# Shaping a nanobody against UPF0122 protein DXC78_08935

The starting design is a 118-residue nanobody that rests all three CDR loops on a mostly helical face of UPF0122 protein DXC78_08935, from Bacillota.

Target sequence: MNRLESNVLFDIYGDLLTKRQKEICSLYFEEDFSYTEISEALEISRAAVQDSLKKSMQQLHKYEDIIQYVSKRKRIVSLLKDLDDDKIKEEILSIL

Starting nanobody: QVQLQESGGGLVQPGGSLRLSCAASGFIFSDYDMSWVRQAPGEGREWVSSIRAFSGSTYYADSVKGRFTIARDNVKNTLYLLMDSLKSDDTAVYYCARGERRSDFDSWGQGTQVTVSS

Folding the sequences together gives this model.
């Protein structure tokens, strides 16, 4: 899985994960802990950390497959290139 | 053509306060996590603080927790660092960077000098 894509999706959808999944993902993506550092901090096996992150990343991608916020935002931004009213463009970008 | 330009540095006494700004252009600012990173003389770079693009969640190095506040203004495309209770150990060049802690920062400003001295 693409770590950069999953990091963005965690920022967007992370609150939809279980509390435990969010905790492990936050250490990984936001605190930049290694698998070993997470394993030590939470007192679980390194394999359990890896499995939890894999399942969490799969779930985050499933949310994007269904909701399509990132893909729709990209399309809207592309359409805004053709808009001549900078004030309307800025207002739309501020709510996305 | 990503451009990041820091300002607001200067000389300040211990216990004082300073607000740093970083003007961003050449990219959609609201899409990116943003960070402050500092470098003291003769030392490596030290991550200071980051703010997430979408949630707006903030996080801080232990050395600055409770004293520094990161904020962003997505309308003005500006990143801020409010520094309170400054100590001599805070003396460094402060850089605005695009990205988050320990990921590859892909763009940097030129830095602004902060000097904390009596």
């Amino acid at each position: 899985m693409n770590r950069l894509e999953s990091n963005v999706l965690f920022d967007i959808y992370g609150d939809l994960l279980t509390k435990r999944q969010k905790e492990i993902c936050s250490l990984y993506f936001e605190e930049d802990f290694s698998y070993t550092e997470i394993s030590e901090a939470l007192e679980i096996s390194r394999a359990a950390v890896q499995d939890s992150l894999k399942k969490s990343m799969q779930q985050l991608h499933k949310y994007e497959d269904i909701i399509q916020y990132v893909s729709k935002r990209k399309r809207i931004v592309s359409l805004l290139k053709d808009l001549d009213d900078d004030k309307i463009k800025e207002e739309i970008l501020s709510i996305l | 053509q990503v451009q990041l330009q820091e300002s607001g540095g200067g000389l300040v006494q211990p216990g004082g306060s300073l607000r740093l700004s970083c003007a961003a252009s050449g990219f959609i600012f609201s899409d990116y996590d943003m960070s402050w990173v500092r470098q003291a003389p003769g030392e490596g770079r030290e991550w200071v603080s980051s703010i997430r693009a979408f949630s707006g969640s903030t996080y801080y190095a232990d050395s600055v927790k409770g004293r520094f506040t990161i904020a962003r203004d997505n309308v003005k495309n500006t990143l801020y660092l409010l520094m309170d209770s400054l100590k001599s150990d805070d003396t460094a060049v402060y850089y605005c960077a695009r990205g988050e802690r320990r990921s590859d920062f892909d763009s940097w400003g030129q830095g602004t000098q902060v000097t904390v001295s009596s």

Every structure and every effect on binding here is computed by a prediction model, not measured. Numbering runs sequentially along each chain, without an antibody scheme.

CDR1 lies against target R73 and V77, CDR2 gathers around target D11, and CDR3 reaches target N7, E31 and D32. Mutations are always in the binder. Each variant is built from, and compared with, the best design so far, called the reference.

## CDR1 and CDR2 around target D11 and R73

Problem 1. I28 touches target V77, D31 pairs with target R73, F54 covers target D11, I12 and R73, and D106 has no steady partner. Would I28F, D31G, F54R and D106T leave binding unaffected?

Solution. No, predicted binding drops. The pose shifts, and although F28 reaches additional target residues, R54 touches only target D11 and binder R52 loses its hydrogen bonds to target N7. Losing the ring at 54 may outweigh the new packing.

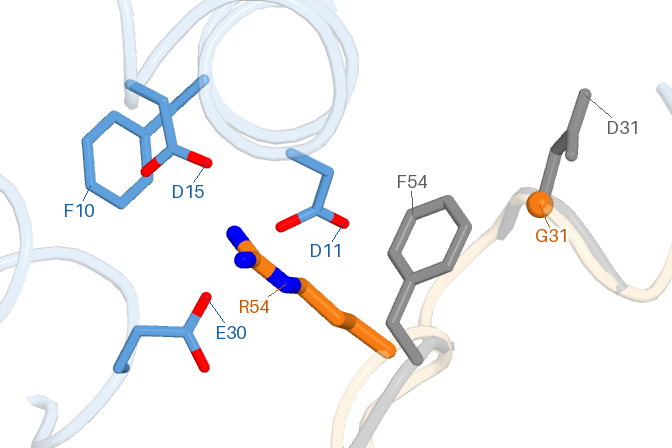
F54R and D31G near target D11 and E30, with the old binder laid onto the new pose (old side chains gray, new ones orange, target residues blue). Here and below, any dashes link polar atoms that lie close in one sampled model; the discussion ignores those that don't recur across predictions.

Problem 2. E100 hydrogen-bonds to target N7, while F105 makes no lasting contact. Are E100R and F105L, with F54R beside target D11, expected to enhance or reduce affinity?

Solution. They are expected to reduce it sharply. No reliable pose emerges, so contacts cannot explain the loss.

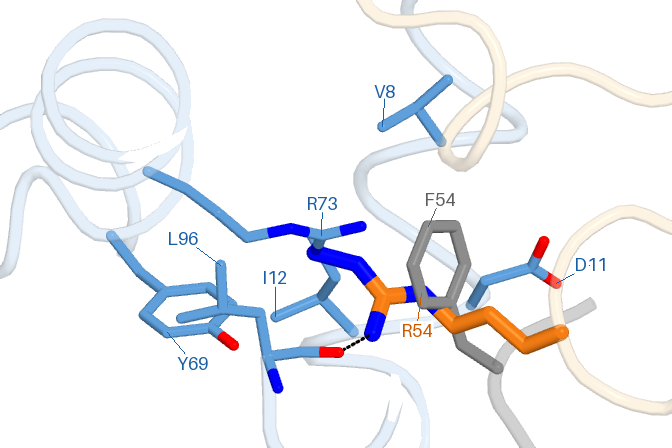
F54R among target D11, I12, Y69 and R73.

Problem 3. The backbones of A53 and F54 bond to target D11, and E100 bonds to target N7. Do A53S, F54R and E100R strengthen the binder's hold?

Solution. No, modelled binding gets much weaker, and the placement is uncertain. This variant shares F54R and E100R with the previous one, which casts suspicion on that pair.

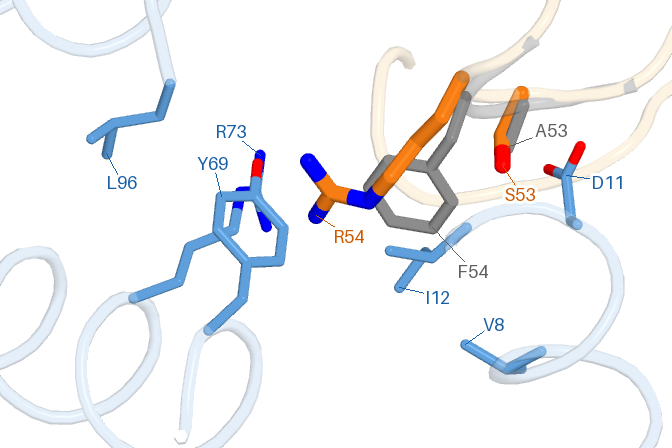
F54R and A53S, laid onto the reference pose, near target D11, I12 and R73.

Problem 4. S30 bonds to target R73, R52 links target N7, D11 and E30, and R101 and R102 meet target E31 and D32. Is it true that S30G, R52L, R101T and R102K would leave binding unchanged?

Solution. No, computed binding falls steeply, with no dependable pose. A likely cause is that leucine and threonine cannot replace the arginines' salt bridges to target E30 and E31.

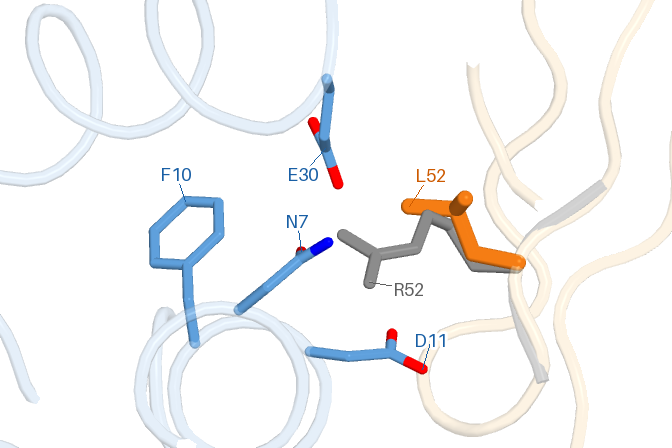
R52L, laid onto the reference pose, beside target N7, D11 and E30.

## The loops around target N7 and E30

Problem 5. F29 has no steady partner, D31 forms a salt bridge with target R73, and E100 bonds to target N7. Should F29I, D31G and E100R raise or lower affinity?

Solution. They are expected to lower it. G31 only grazes target R73, and R100 only brushes target F29. A new backbone bond from binder R102 to target D32 apparently does not repay the lost polar contacts.

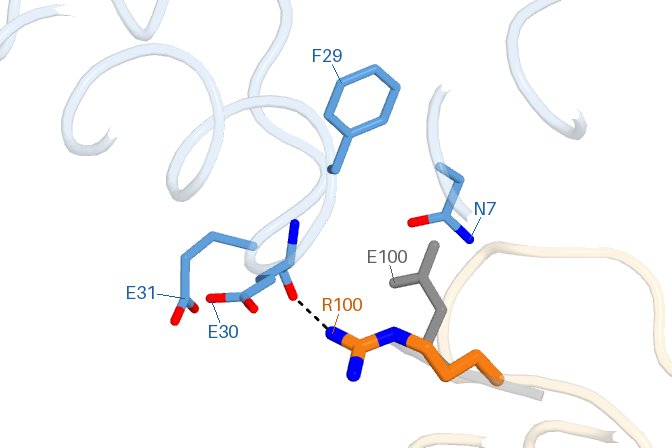
E100R near target N7, F29 and E30.

Problem 6. I28 rests on target V77, E100 bonds to target N7, and D104 holds nothing steadily. Do I28V, E100L and D104E tighten the hold?

Solution. Yes, predicted binding strengthens, and this variant becomes the reference. V28 makes only faint contact, but L100 lies against target E30. E104 forms a salt bridge with target R3, touches target L4 and hydrogen-bonds to target N7. Glutamate's extra methylene probably supplies reach that aspartate lacks, though the mutations are not tested separately.

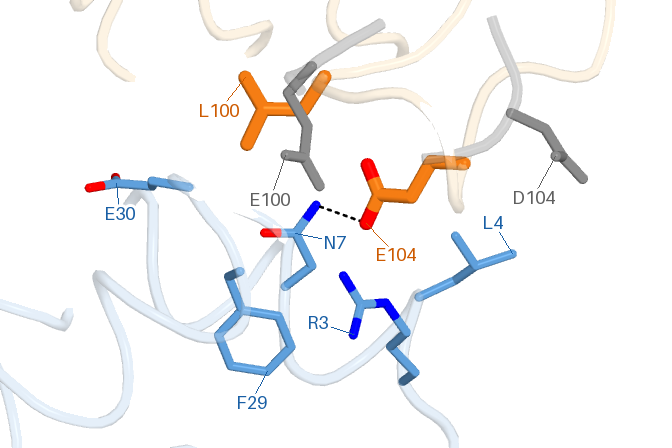
E100L and D104E with target R3, L4, N7 and E30.

Problem 7. D31 pairs with target R73, R52 with target D11 and E30, S55 bonds to target D11, and L100 touches target E30. Would binding be unaffected by D31E, R52V, S55R and L100I?

Solution. No, it is predicted to drop greatly, and no trustworthy pose remains. Valine removes a charge suited to the target's acids, and arginine may be too bulky for the serine's place.

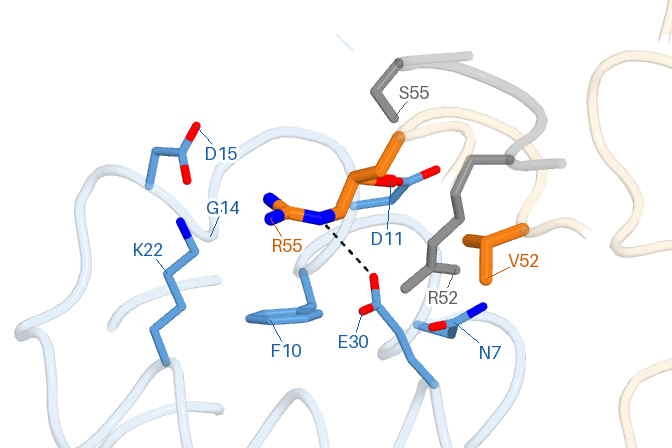
S55R and R52V near target N7, D11, D15 and E30.

Problem 8. D33 bonds to target N7 close to the like-charged target D11, S57 has no steady contact, and E104 holds target R3, L4 and N7. Are D33L, S57T and E104D affinity-enhancing or affinity-reducing?

Solution. They are expected to be strongly reducing. L33 scarcely reaches target N7, neither T57 nor D104 finds a partner, and binder R52 loses its salt bridge to target E30. The shorter acid at 104 plausibly contributes.

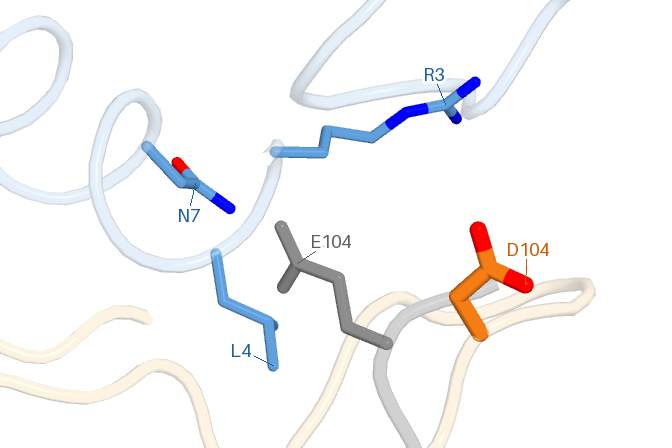
E104D beside target R3, L4 and N7.

Problem 9. D31 pairs with target R73, D33 bonds to target N7 near target D11, A53 skims target D11 and R73, and F105 lacks steady contact. Do D31G, D33A, A53S and F105L strengthen the grip?

Solution. Yes, modelled binding strengthens greatly, making this the new reference. The new residues touch the target lightly at most, but binder Y32 gains contacts with target L4 and E5, and binder V28 settles on target V77. Some contacts go, including binder F54's with target V8 and R73.

Removing an acid beside target D11 may relieve repulsion, and glycine may let CDR1 resettle. D31G, A53S and F105L each appear in earlier losing variants, so D33A is a tempting explanation, but nothing isolates it.

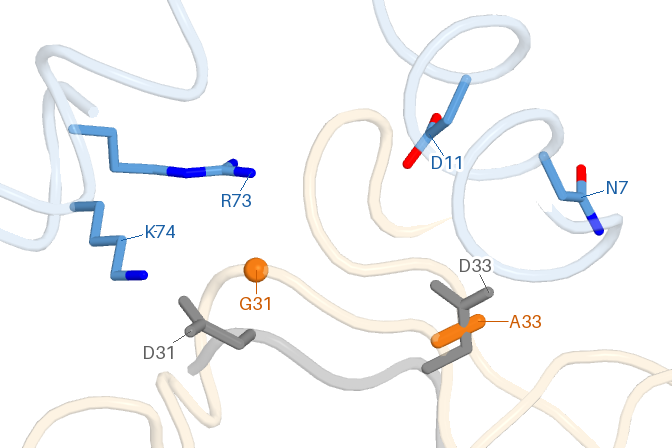
D31G and D33A near target N7, D11 and R73.

## The flanks at target R3, L4 and V77

Problem 10. V28 leans on target K74 and V77, L100 and R101 cover target E30 to D32, and E104 pairs with target R3. Would V28W, L100S, R101H and E104R leave binding as it is?

Solution. No, computed binding drops sharply, without a credible pose. Among several possible causes, R104 would bring a positive charge up to target R3.

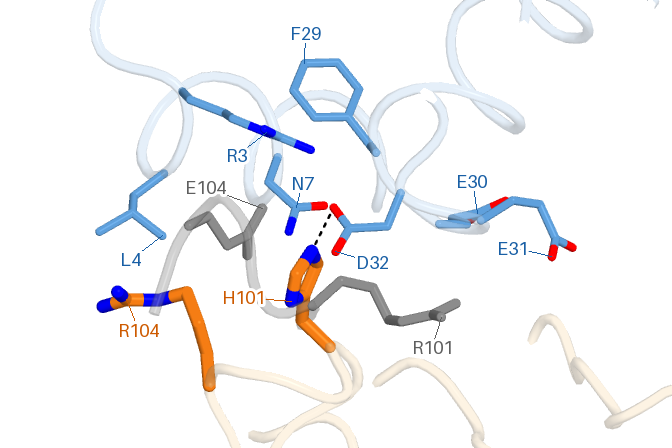
R101H and E104R with target R3, N7, E31 and D32.

Problem 11. G31 grazes target V8 and R73, F54 covers target D11, I12 and Y69, and R98 touches target L4. Are G31Q, F54L and R98L expected to enhance or reduce affinity?

Solution. A large reduction is expected. The binder cannot be placed reliably, so crowding at 31 and lost packing at 54 or 98 are only guesses.

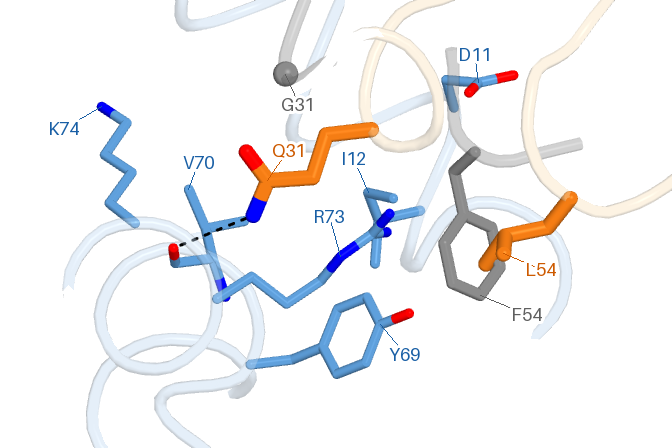
F54L and G31Q near target I12, Y69 and R73.

Problem 12. V28 meets target K74 and V77, L100 rests on target E30, and R101 bonds to that glutamate's backbone. Do V28M, L100K and R101K improve the hold?

Solution. No, predicted binding gets far weaker, and the pose is unresolved. Positive charge alone seems insufficient for this acidic stretch, perhaps because lysine lacks leucine's branched shape and arginine's broad hydrogen-bonding tip.

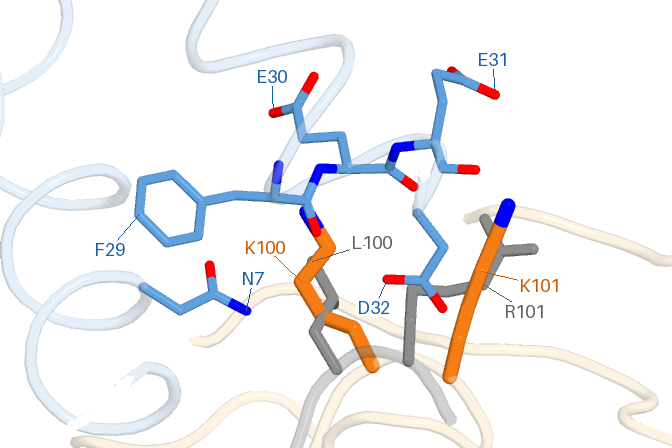
R101K and L100K beside target E30, E31 and D32.

## From target I12 to D32

Problem 13. S30 and S53 lightly touch target R73, Y32 hydrogen-bonds to target E5, and F54 covers target D11, I12 and Y69. Is it true that S30R, Y32F, S53G and F54R would make no difference?

Solution. No, modelled binding falls a long way. R30 bonds to the backbone of target L93 and L96, G53 grazes target D11, and R54 still touches target I12 and Y69. However, F32 lacks the hydroxyl for target E5, and binder R98 leaves target L4. These losses, plus a charge in a partly nonpolar site at 54, probably dominate.

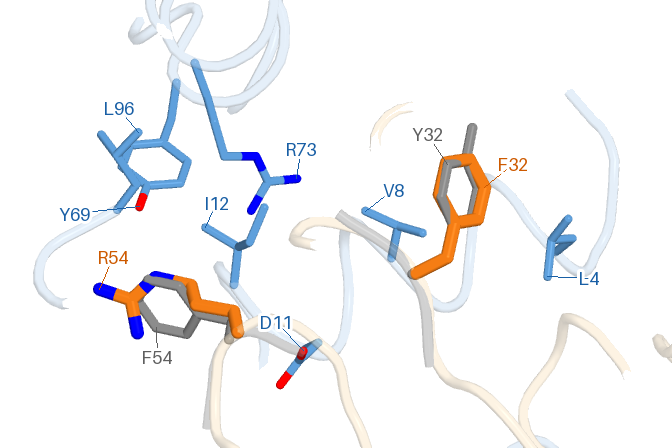
F54R and Y32F with target L4, V8, I12 and Y69.

Problem 14. F54 lies against target I12, T58 has no steady partner, L100 touches target E30, and S103 bonds to target D32. Should F54R, T58I, L100R and S103T raise or lower affinity?

Solution. They are expected to lower it greatly. As in variants 2 and 3, arginines at both 54 and 100 come with no convincing pose, suggesting that the pair is poorly tolerated.

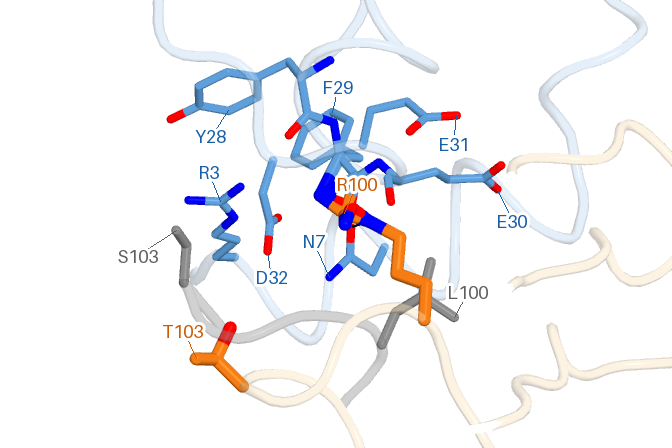
L100R and S103T near target F29, E30 and D32.

Problem 15. Y32 covers target L4, E5 and V8, F54 covers target D11, I12 and Y69, and R101 lines target E30 to D32. Do Y32P, F54S and R101M strengthen binding?

Solution. No, it is predicted to get much weaker, with no settled placement. Removing two rings and an arginine probably loosens all three loops at once.

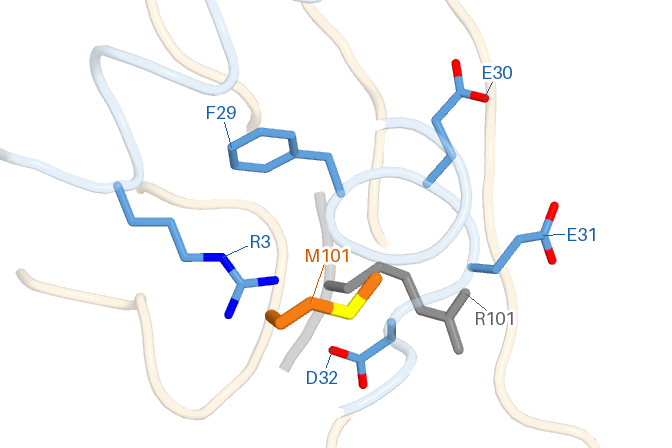
R101M beside target E30, E31 and D32.

## Polar partners of target R3, N7 and E30

Problem 16. G31 skims target V8 and R73, R52 links target N7, D11 and E30, S55 bonds to target D11, and Y59 bonds to target E30. Would G31T, R52K, S55A and Y59R leave binding unaffected?

Solution. No, computed binding drops heavily, and the pose is uncertain. Lysine keeps the charge but may not span arginine's partners, while the hydroxyls at 55 and 59 disappear.

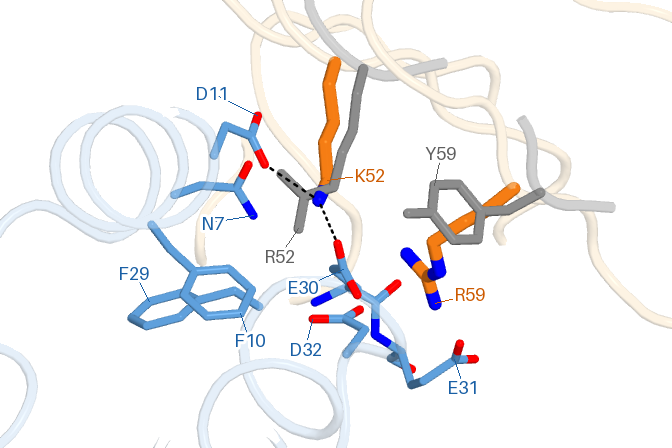
R52K and Y59R near target N7, D11 and E30.

Problem 17. V28 touches target K74 and V77, L100 touches target E30, and E104 holds target R3, L4 and N7. Are the reversions V28I, L100E and E104D expected to enhance or reduce affinity?

Solution. They are expected to reduce it sharply. I28 keeps the same partners and E100 bonds to target N7. D104 retains target R3 and L4 but loses target N7, and binder Y32 leaves target L4 and E5. Together with variant 6, this suggests that L100 and E104 suit the site as a pair.

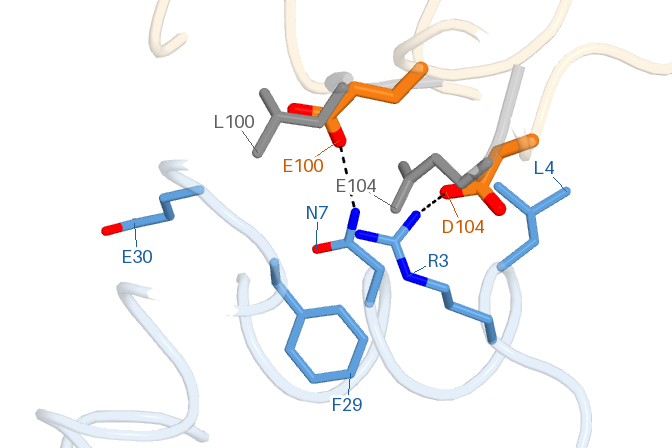
E104D and L100E with target R3, L4, N7 and E30.

## The whole interface

The best design is variant 9, predicted to bind far better than the start and with a confidently modelled interface. It carries I28V, E100L and D104E from variant 6, plus D31G, D33A, A53S and F105L.

Final sequence: QVQLQESGGGLVQPGGSLRLSCAASGFVFSGYAMSWVRQAPGEGREWVSSIRSFSGSTYYADSVKGRFTIARDNVKNTLYLLMDSLKSDDTAVYYCARGLRRSELDSWGQGTQVTVSS

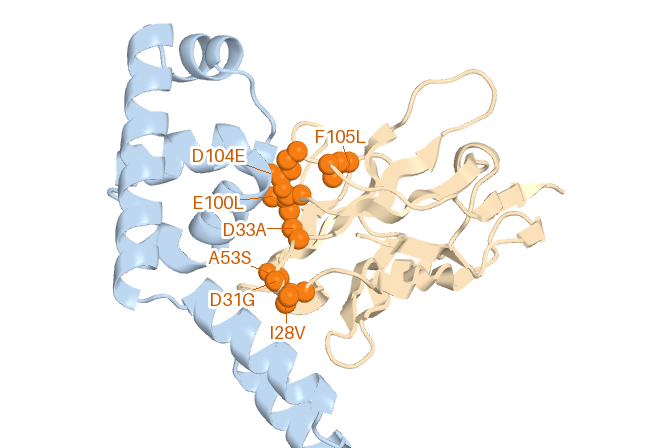
The final complex, with the target pale blue, the binder pale orange and side chains that differ from the start as orange spheres.

In CDR2, the predictions favor arginine at 52 to span target N7 and E30, an aromatic ring at 54 against target I12 and Y69, and hydroxyls at 55 and 59 for target D11 and E30. In CDR3, they favor leucine at 100, arginine at 101 and serine at 103 along target E30 to D32, with glutamate at 104 reaching target R3 and N7. In CDR1, they favor a modest nonpolar residue at 28, small uncharged residues at 31 and 33, and tyrosine at 32 for target L4, E5 and V8.

Because every variant combines mutations, these preferences are inferences. The predictions argue against replacing binder R52 or F54, putting a charge at 100, and shortening or reversing the acid at 104. Although much of this site is acidic, they favor well-placed hydrogen bonds and packing over added positive charge.